Target, a lipocalin-like protein from an unclassified Acidovorax (possibly a single domain of it): MNRIAYSRWLLAVLCIAPCAQAATPDPALLGCWRATAIVLHTVDGQKLEDRSGRCTLQFKEEQLDSTCRTSHGLATTTYRYQVVRPQVYATTLAGSTVRAEMTTTTREYAYRIEGDQLHTATVAPAAAPAASAATPRTETDATKVPCP

Starting minibinder, 79 residues: MKIISFSLRRRDGRRARLRVYVEDGRAVRATVEVDGEVRTFFKASELREVLRDFVPDPDEPMEATHVKILRIDQLLPSL

Structure prediction before any mutation:
């Protein structure tokens, strides 16, 4: 009883699955980071640094909290954030001690993660004229820490 | 003498400029300018009272506000 059956193969299904990729957090960003250095380059050419380690960043899924211990207590600012392209996230102010008629300004940050080290830097607007007035720029180095 | 300048926002929305005058790494005086009117401070306790009305500037990067707060905290004890 031998049968060498012919098998017909027909397989040509064009699977065009438009997987709309919802904005998702980068898992490597999630958690808490203690800022070991924050550098502000002011528009008038000054360089202001903080290396005290008193600020912590917490990246949640769509919320970024920045908390600094000051001599007068905790200073906290809350942002909505979203990874908008590889190694770039965007933030919009979501909560603050400032007035409710807050700006809708969105800011972009380039970021790089190497092990437990995070580096971020503000990104200049791509369409900005080269001769426009300089905007303040910040750079942050941070180390991964347990969340409180 | 070095002057460290801070653009700040007051809670009522007005812009302010804090200037800290530094000599030999120590703050020797500060001025706060709002709408062209300048106040001079020689004591940290008086300046801190005025600075309680300051808030993060939503038009600046998040870290700019935090660096300013922490830098001011570093300078004021010597005033």
């Amino acid at each position: 009883m031998n049968r060498i059956a012919y098998s017909r193969w027909l397989l040509a299904v064009l699977c065009i699955a438009p997987c709309a990729q919802a904005a998702t957090p980068d898992p490597a960003l999630l958690g808490c980071w203690r800022a070991t250095a924050i550098v502000l380059h002011t528009v008038d050419g000054q360089k202001l640094e903080d290396r005290s380690g008193r600020c912590t960043l917490q990246f949640k899924e769509e919320q970024l909290d920045s908390t600094c211990r000051t001599s007068h207590g905790l200073a906290t600012t809350t942002y909505r954030y979203q990874v908008v392209r590889p190694q770039v996230y965007a933030t919009t102010l979501a909560g603050s001690t400032v007035r409710a008629e807050m700006t809708t300004t969105t800011r972009e940050y380039a970021y790089r993660i190497e092990g437990d080290q995070l580096h971020t830097a503000t990104v200049a607007p791509a369409a900005a004229p080269a001769a426009s007035a300089a905007t303040p720029r910040t750079e942050t180095d941070a180390t991964k820490v347990p969340c409180p | 003498m070095k002057i460290i300048s801070f653009s700040l926002r007051r809670r009522d929305g007005r812009r302010a400029r804090l200037r800290v005058y530094v000599e030999d790494g120590r703050a020797v005086r500060a001025t706060v300018e709002v709408d062209g009117e300048v106040r001079t401070f020689f004591k940290a306790s008086e300046l801190r009272e005025v600075l309680r009305d300051f808030v993060p500037d939503p038009d600046e990067p998040m870290e700019a506000t935090h660096v300013k707060i922490l830098r001011i905290d570093q300078l004021l004890p010597s005033l």

The site comprised target strands bearing Ile38, Leu40, Leu48, Asp50, Cys68, Arg107, Tyr109 and Thr138, bordered by loop residues including Thr70, Ser71, Val98 and Pro136. The binder met it mainly through its second helix and the preceding loop, from Pro56 to Asp73. All structures and binding outcomes described here came from computation, not from experiment. Each step mutated the template, meaning the best design up to that point, and was compared with it.

In step 1, M62F in the binder was expected to lower affinity sharply. Binder Met62, in the second helix, had rested against target Ser66 and Tyr79, with a backbone hydrogen bond to Tyr109. The variant could not be placed reliably on the target, suggesting that a rigid aromatic ring fitted poorly where a flexible chain had lain. The starting design remained the template.

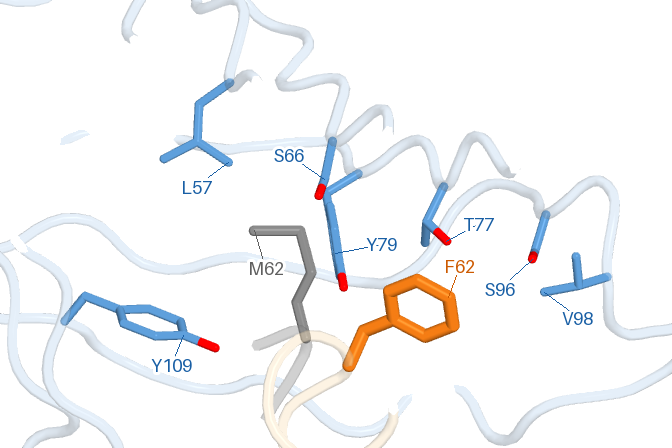
M62F, with the old side chain in gray, the new one in orange and target residues, including Ser66, Tyr79 and Tyr109, in blue. Here and below, any dashes link polar atoms that lie close in one sampled model; only those that persist from model to model count as bonds in the text.

In step 2, R71V rendered the binder more potent in the prediction. Both arginine and valine at this helical position only grazed target Glu49, so the local contacts did not explain the gain. Elsewhere, binder Asp73 settled against target Ser71 and binder Gln74 formed a hydrogen bond to Asp50, while binder Arg48 lost its bond to His72. R71V was carried forward.

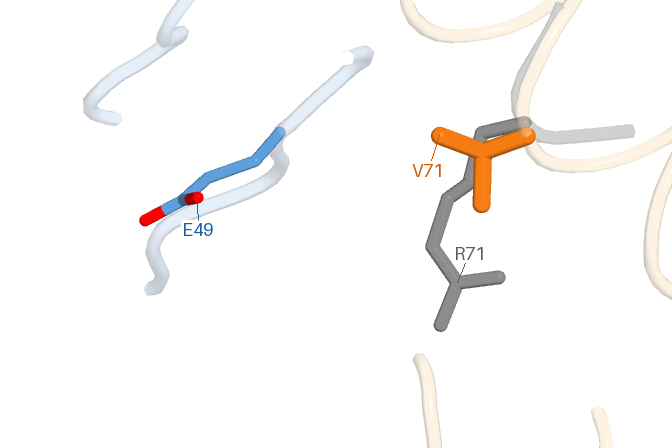
R71V beside target Glu49.

In step 3, K68R amounted to a large predicted loss for binding. Lys68, in the binder helix, had lain against target Leu40, whereas the arginine variant yielded no dependable complex. Because the charge was conserved, the broader guanidinium group may have been the obstacle beside this hydrophobic residue. Lysine was retained.

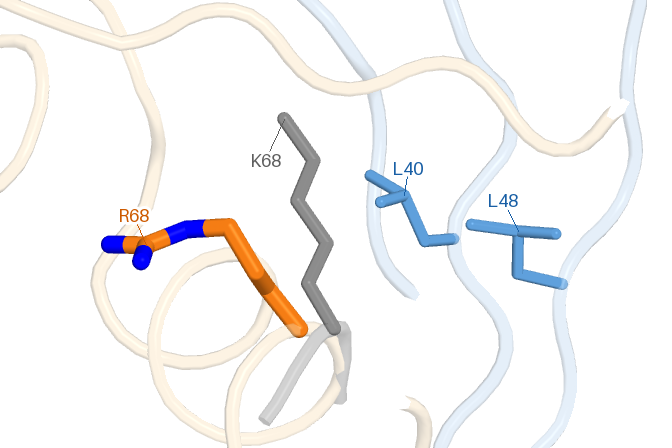
K68R near target Leu40 and Leu48.

In step 4, the E60K variant was predicted to bind much less avidly than the template. Binder loop residue Glu60 had touched target Pro136 and made a backbone hydrogen bond to Arg107. No convincing binding mode emerged with lysine. Replacing a negative charge with a positive one near Arg107 was a plausible cause, and the mutation was discarded.

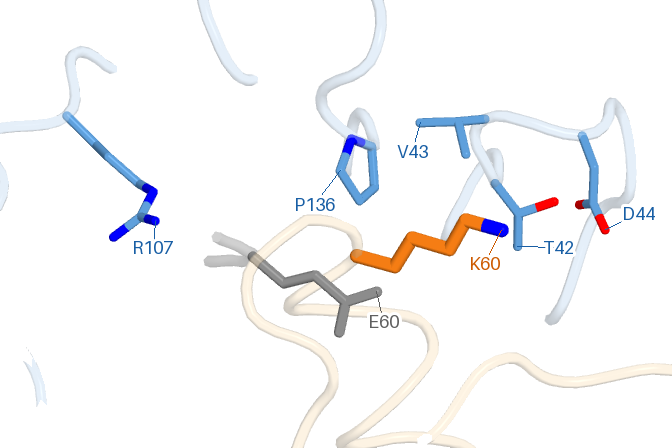
E60K, laid onto the template's pose, near target Arg107 and Pro136.

In step 5, once Q74R was introduced, the modelled interaction strengthened. Gln74, in the binder helix, had formed a hydrogen bond to target Asp50; arginine instead reached the backbone of Glu49. A long, positively charged donor probably suited this acidic stretch, although no salt bridge was seen. Binder Ser5 lost a backbone bond to target Gln46. The template became R71V+Q74R.

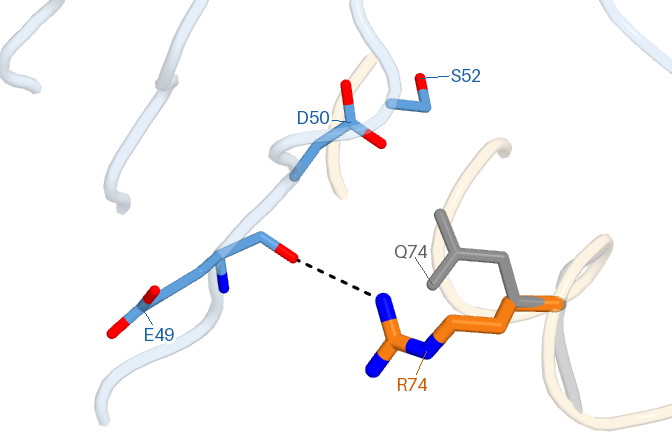
Q74R with target Glu49, Asp50 and Ser52.

In step 6, for Y21F, the model expected binding to fall. Position 21, in the binder's second strand, made no persistent target contact with either side chain. The changes elsewhere, including a restored bond from binder Ser5 to target Gln46, did not account for the decline. The missing hydroxyl may have mattered within the binder itself, and tyrosine was kept.

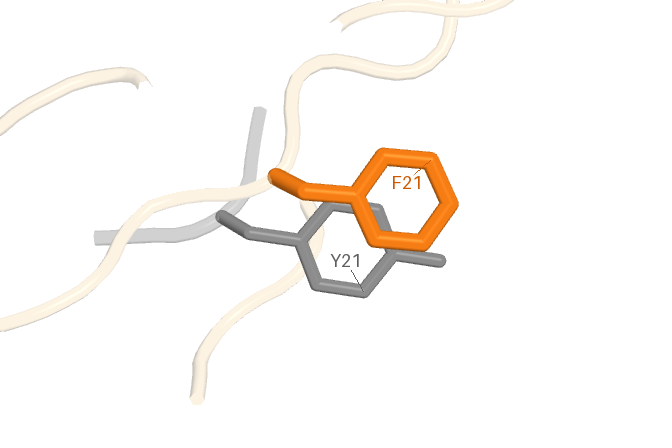
Y21F, with no target residue close enough to be drawn.

In step 7, A64E was expected to reduce affinity substantially. Alanine and glutamate at this binder helix position both contacted target Leu40, but in the variant the backbone bonds from binder Pro58 and Glu60 to target Arg107 disappeared, as did the contact of Glu60 with Pro136. A larger, charged side chain against leucine may have shifted the neighboring loop. The template was unchanged.

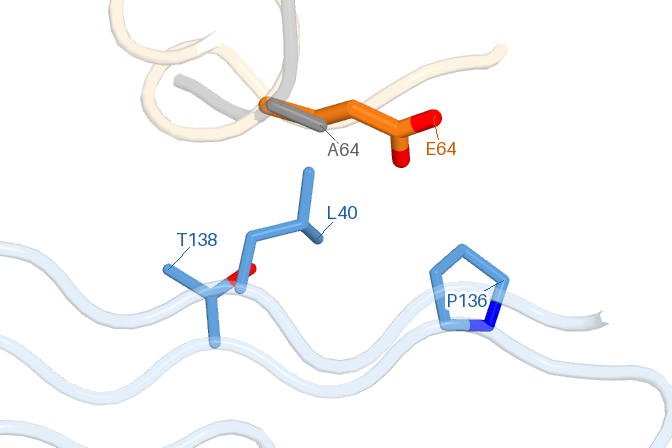
A64E with target Leu40, Pro136 and Thr138.

In step 8, H66F made the binder more potent, according to the computation. Binder His66, in the helix, had touched target Cys68 and formed a hydrogen bond to Thr77. Phenylalanine gave up that bond but kept Cys68 and added Ala75 and Val98, a largely nonpolar patch that probably preferred a hydrophobic ring. Binder Pro56 also gained contact with target Ala100, and Ser5 regained its bond to Gln46. The template became R71V+Q74R+H66F.

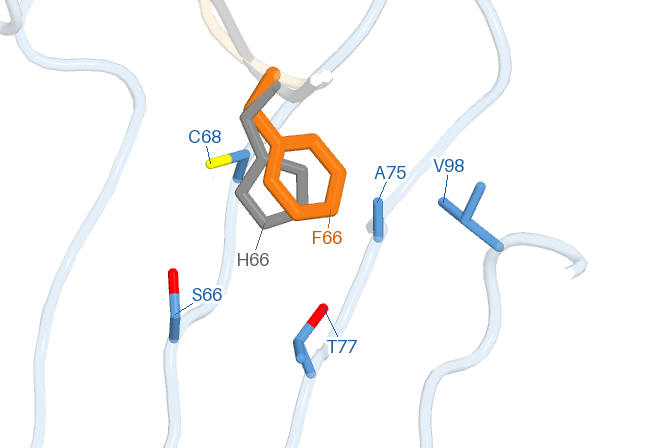
H66F among target Cys68, Ala75, Thr77 and Val98.

In step 9, L70R represented a major computed setback for binding. Leu70, in the binder helix, had nestled against target Asp50, Arg54 and Thr70. Arginine formed a salt bridge with Asp50, but lost the packing against the other residues and brought its charge close to Arg54. Repulsion and poorer packing apparently outweighed the new ion pair, and leucine stayed.

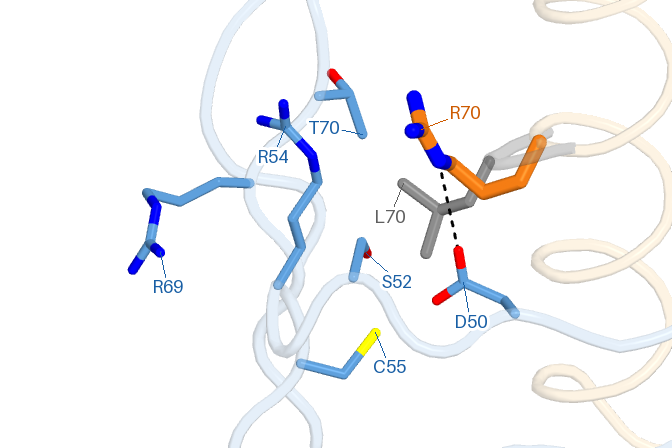
L70R with target Asp50, Arg54 and Thr70.

In step 10, the P61A variant was judged likely to bind far less avidly than the template. Pro61, the binder loop residue just before the helix, had leaned on target Arg107. With alanine, the predicted placement of the binder became unreliable. Proline restricts the backbone, and its ring may have helped set the approach of the helix. The mutation was not adopted.

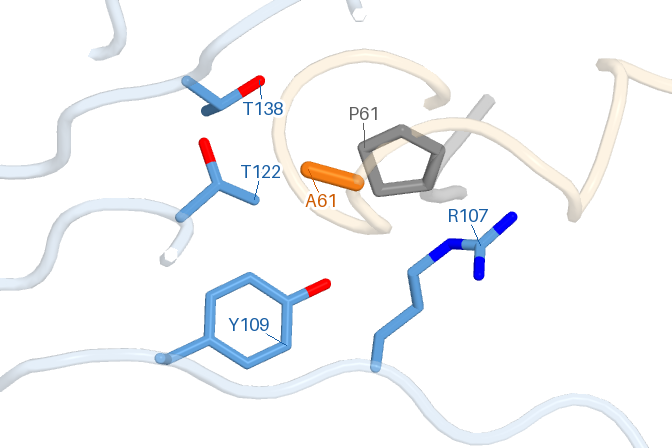
P61A near target Arg107, Tyr109, Thr122 and Thr138.

In step 11, with P56L in place, the predicted interaction weakened. Binder loop residue Pro56 had lain along target Val98, Arg99 and Ala100, whereas leucine touched only Val98. Binder Met62 also lost contact with Ala100. The compact ring seemed to match this target loop better than a larger hydrophobic group did, and proline was retained.

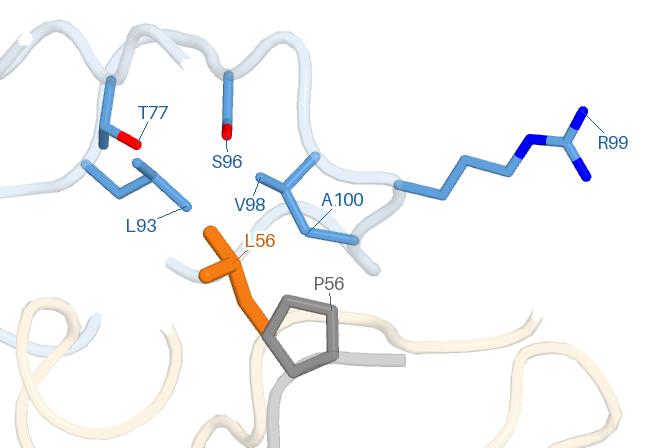
P56L beside target Val98, Arg99 and Ala100.

In step 12, for E63N, the model anticipated a steep fall in binding. Glu63, early in the binder helix, had both packed against and hydrogen bonded to target Tyr109 and Thr138. The asparagine variant gave no trustworthy arrangement of the complex. Shorter and uncharged, asparagine presumably could not engage those hydroxyl groups as the carboxylate had. Glutamate remained.

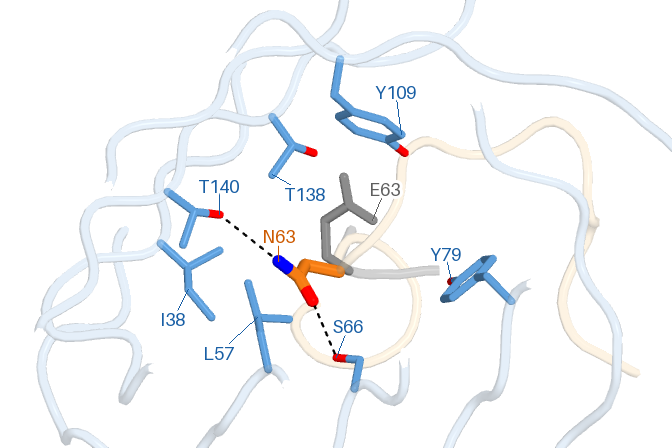
E63N near target Ile38, Tyr109 and Thr138.

In step 13, A64E, now applied to the template containing Phe66, was again expected to lower affinity greatly. Glutamate kept the contact with target Leu40, but the binder loop rearranged: Pro58 and Glu60 formed backbone bonds to target Arg99, while Pro56 left Arg99 and Ala100. Both tests therefore suggested that glutamate here disturbed the seating of the loop. Alanine was kept.

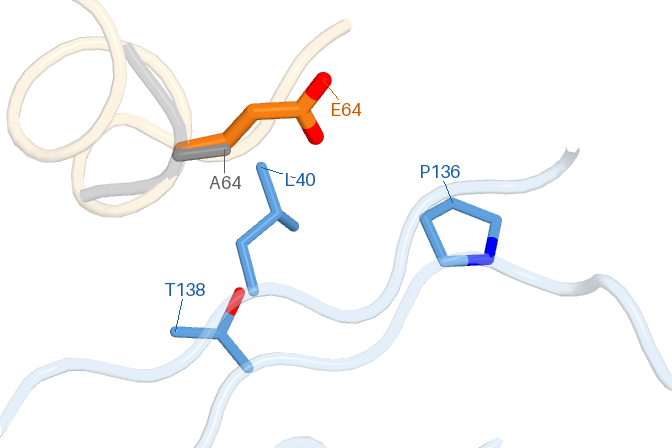
A64E in the Phe66 template, with target Leu40, Pro136 and Thr138.

In step 14, I69D left the binder neither more nor less potent in the prediction. Ile69, in the binder helix, had rested on target Thr70, whereas aspartate merely brushed Arg54. Binder Phe66 gained a backbone bond to Arg54, and Pro56 and Met62 lost contact with target Ala100. The isoleucine contact thus appeared dispensable, but the mutation was not carried forward.

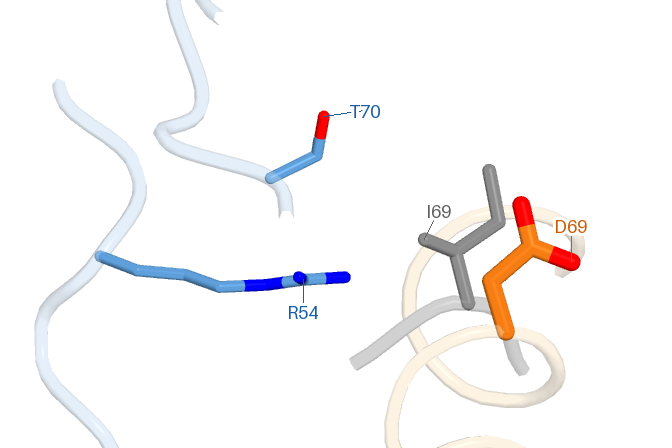
I69D near target Arg54 and Thr70.

In step 15, P61S counted as a predicted loss for binding. Like proline, serine touched target Arg107, but the surrounding binder loop shifted: Asp59 replaced Pro58 as a backbone partner of Arg107, and Glu60 left target Pro136. Together with P61A, this suggested that proline contributed by shaping the loop, although the contacts did not explain why serine cost less than alanine. The template stood.

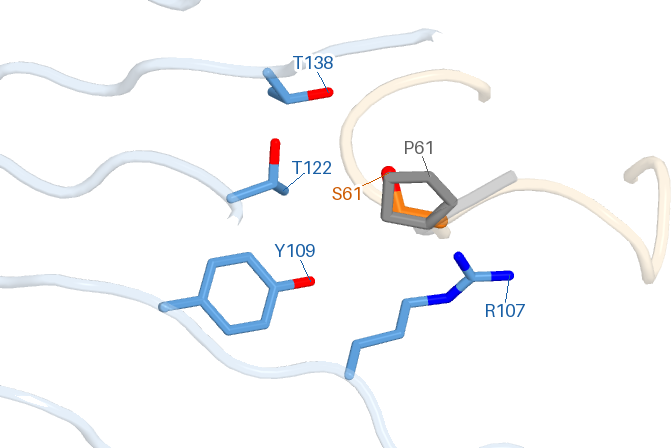
P61S with target Arg107, Tyr109, Thr122 and Thr138.

In step 16, the E60W variant was expected to bind much less avidly than the template. Tryptophan preserved the contact with target Pro136, but its backbone bonded to Arg99 instead of Arg107, and binder Pro56 lost Val98 and Ala100. Bulk may have displaced the loop. Since lysine had also fared badly, loss of the negative charge near Arg107 was a possible common cause. Glutamate was retained.

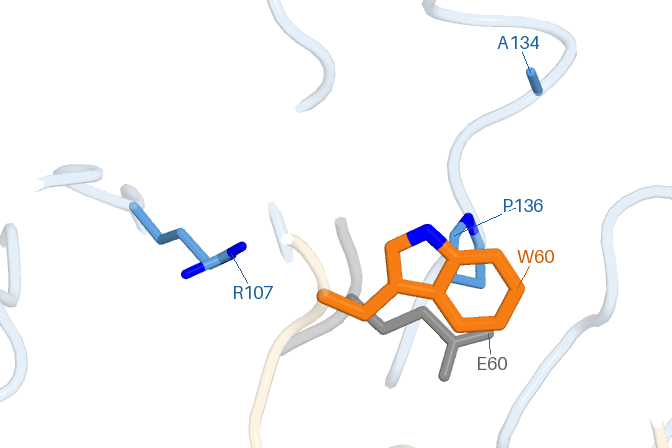
E60W with target Arg107, Ala134 and Pro136.

In step 17, once S5N was introduced, the modelled interaction persisted essentially unaltered. Position 5, in the binder's first strand, bonded to target Gln46 through its backbone with either residue. A main-chain contact would be expected to tolerate such an exchange of small polar side chains. The template kept serine.

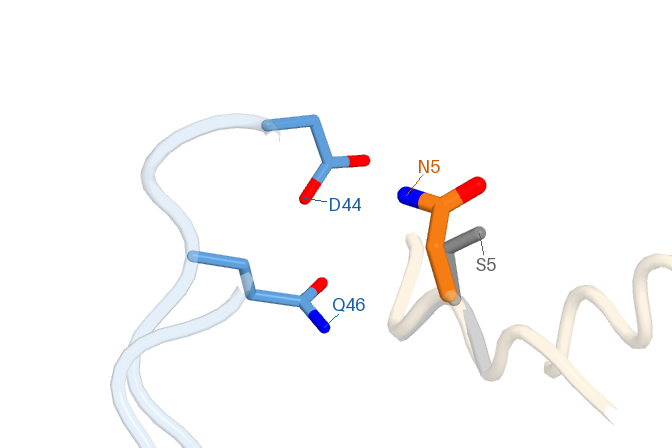
S5N near target Asp44 and Gln46.

In step 18, for P58S, the model expected binding to drop markedly. The backbone of binder loop residue Pro58 had bonded to target Arg107, whereas that of serine bonded to Arg99. The binder's first strand also slipped, with Ile3 and Ile4 taking over from Ser5 and Phe6 at target Gln46 and Leu48. A more flexible loop may have allowed the whole binder to shift, and the mutation was dropped.

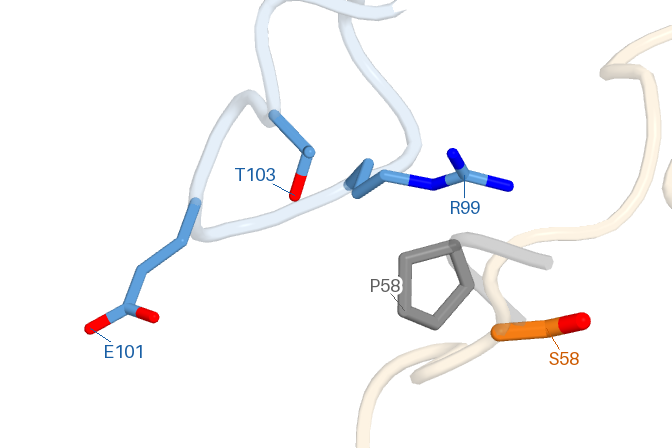
P58S near target Arg99, Glu101 and Thr103.

In step 19, M62L in the binder was predicted to lower affinity. In this template, Met62 contacted target Thr77 and Ala100; leucine kept only Thr77. Taken with M62F, this suggested that the position favored a long, unbranched, flexible side chain over hydrophobicity alone. Methionine was retained.

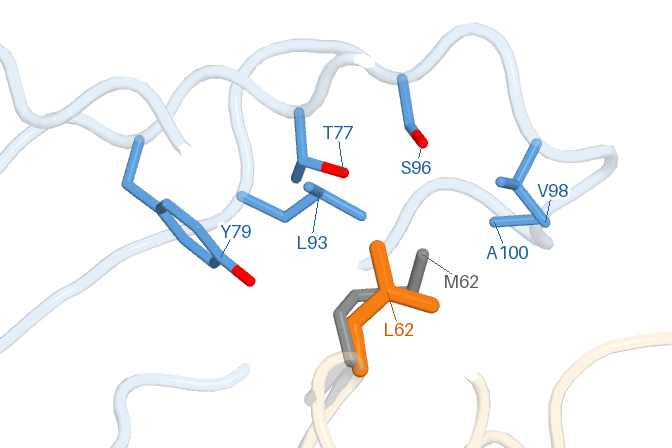
M62L with target Thr77, Tyr79 and Ala100.

The best design overall was H66F+R71V+Q74R, which had a confidently modelled interface and was predicted to bind far better than the starting design.

Its sequence was: MKIISFSLRRRDGRRARLRVYVEDGRAVRATVEVDGEVRTFFKASELREVLRDFVPDPDEPMEATFVKILVIDRLLPSL

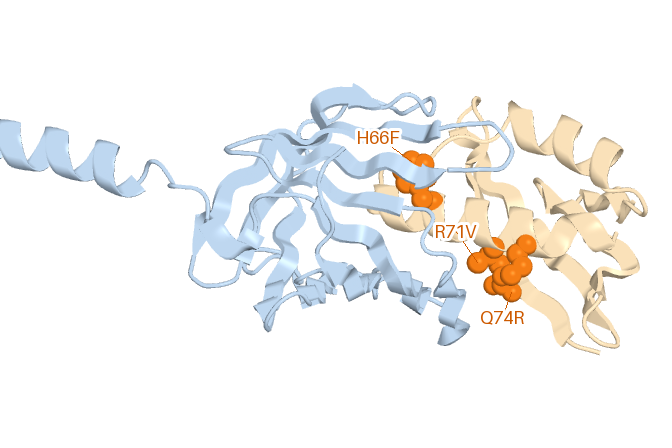
The final complex, with the target in pale blue, the binder in pale orange and the side chains that differ from the start as orange spheres.

Overall, the predictions favored a binder whose second helix carried the interface with closely matched side chains. These were flexible methionine at 62, glutamate at 63 for target Tyr109 and Thr138, a hydrophobic ring at 66 for Cys68, Ala75 and Val98, and leucine at 70 against Asp50, Arg54 and Thr70. Target Leu40 was best met by small Ala64 and by Lys68, alongside the untested binder Val67. Near target Glu49, valine at 71 and arginine at 74 were preferred, the former for unclear reasons. In the preceding loop, the predictions favored prolines at 56, 58 and 61 and glutamate at 60, which together presented the loop to target Val98, Arg107 and Pro136.

Binder positions 5 and 69 tolerated the substitutions tried, whereas Tyr21 was preferred despite making no steady target contact. The predictions argued against replacing the loop prolines or either glutamate at 60 and 63, placing a branched or aromatic residue at 62, putting glutamate at 64 or arginine at 68 beside target Leu40, and trading Leu70 for a salt bridge that brought positive charge next to target Arg54.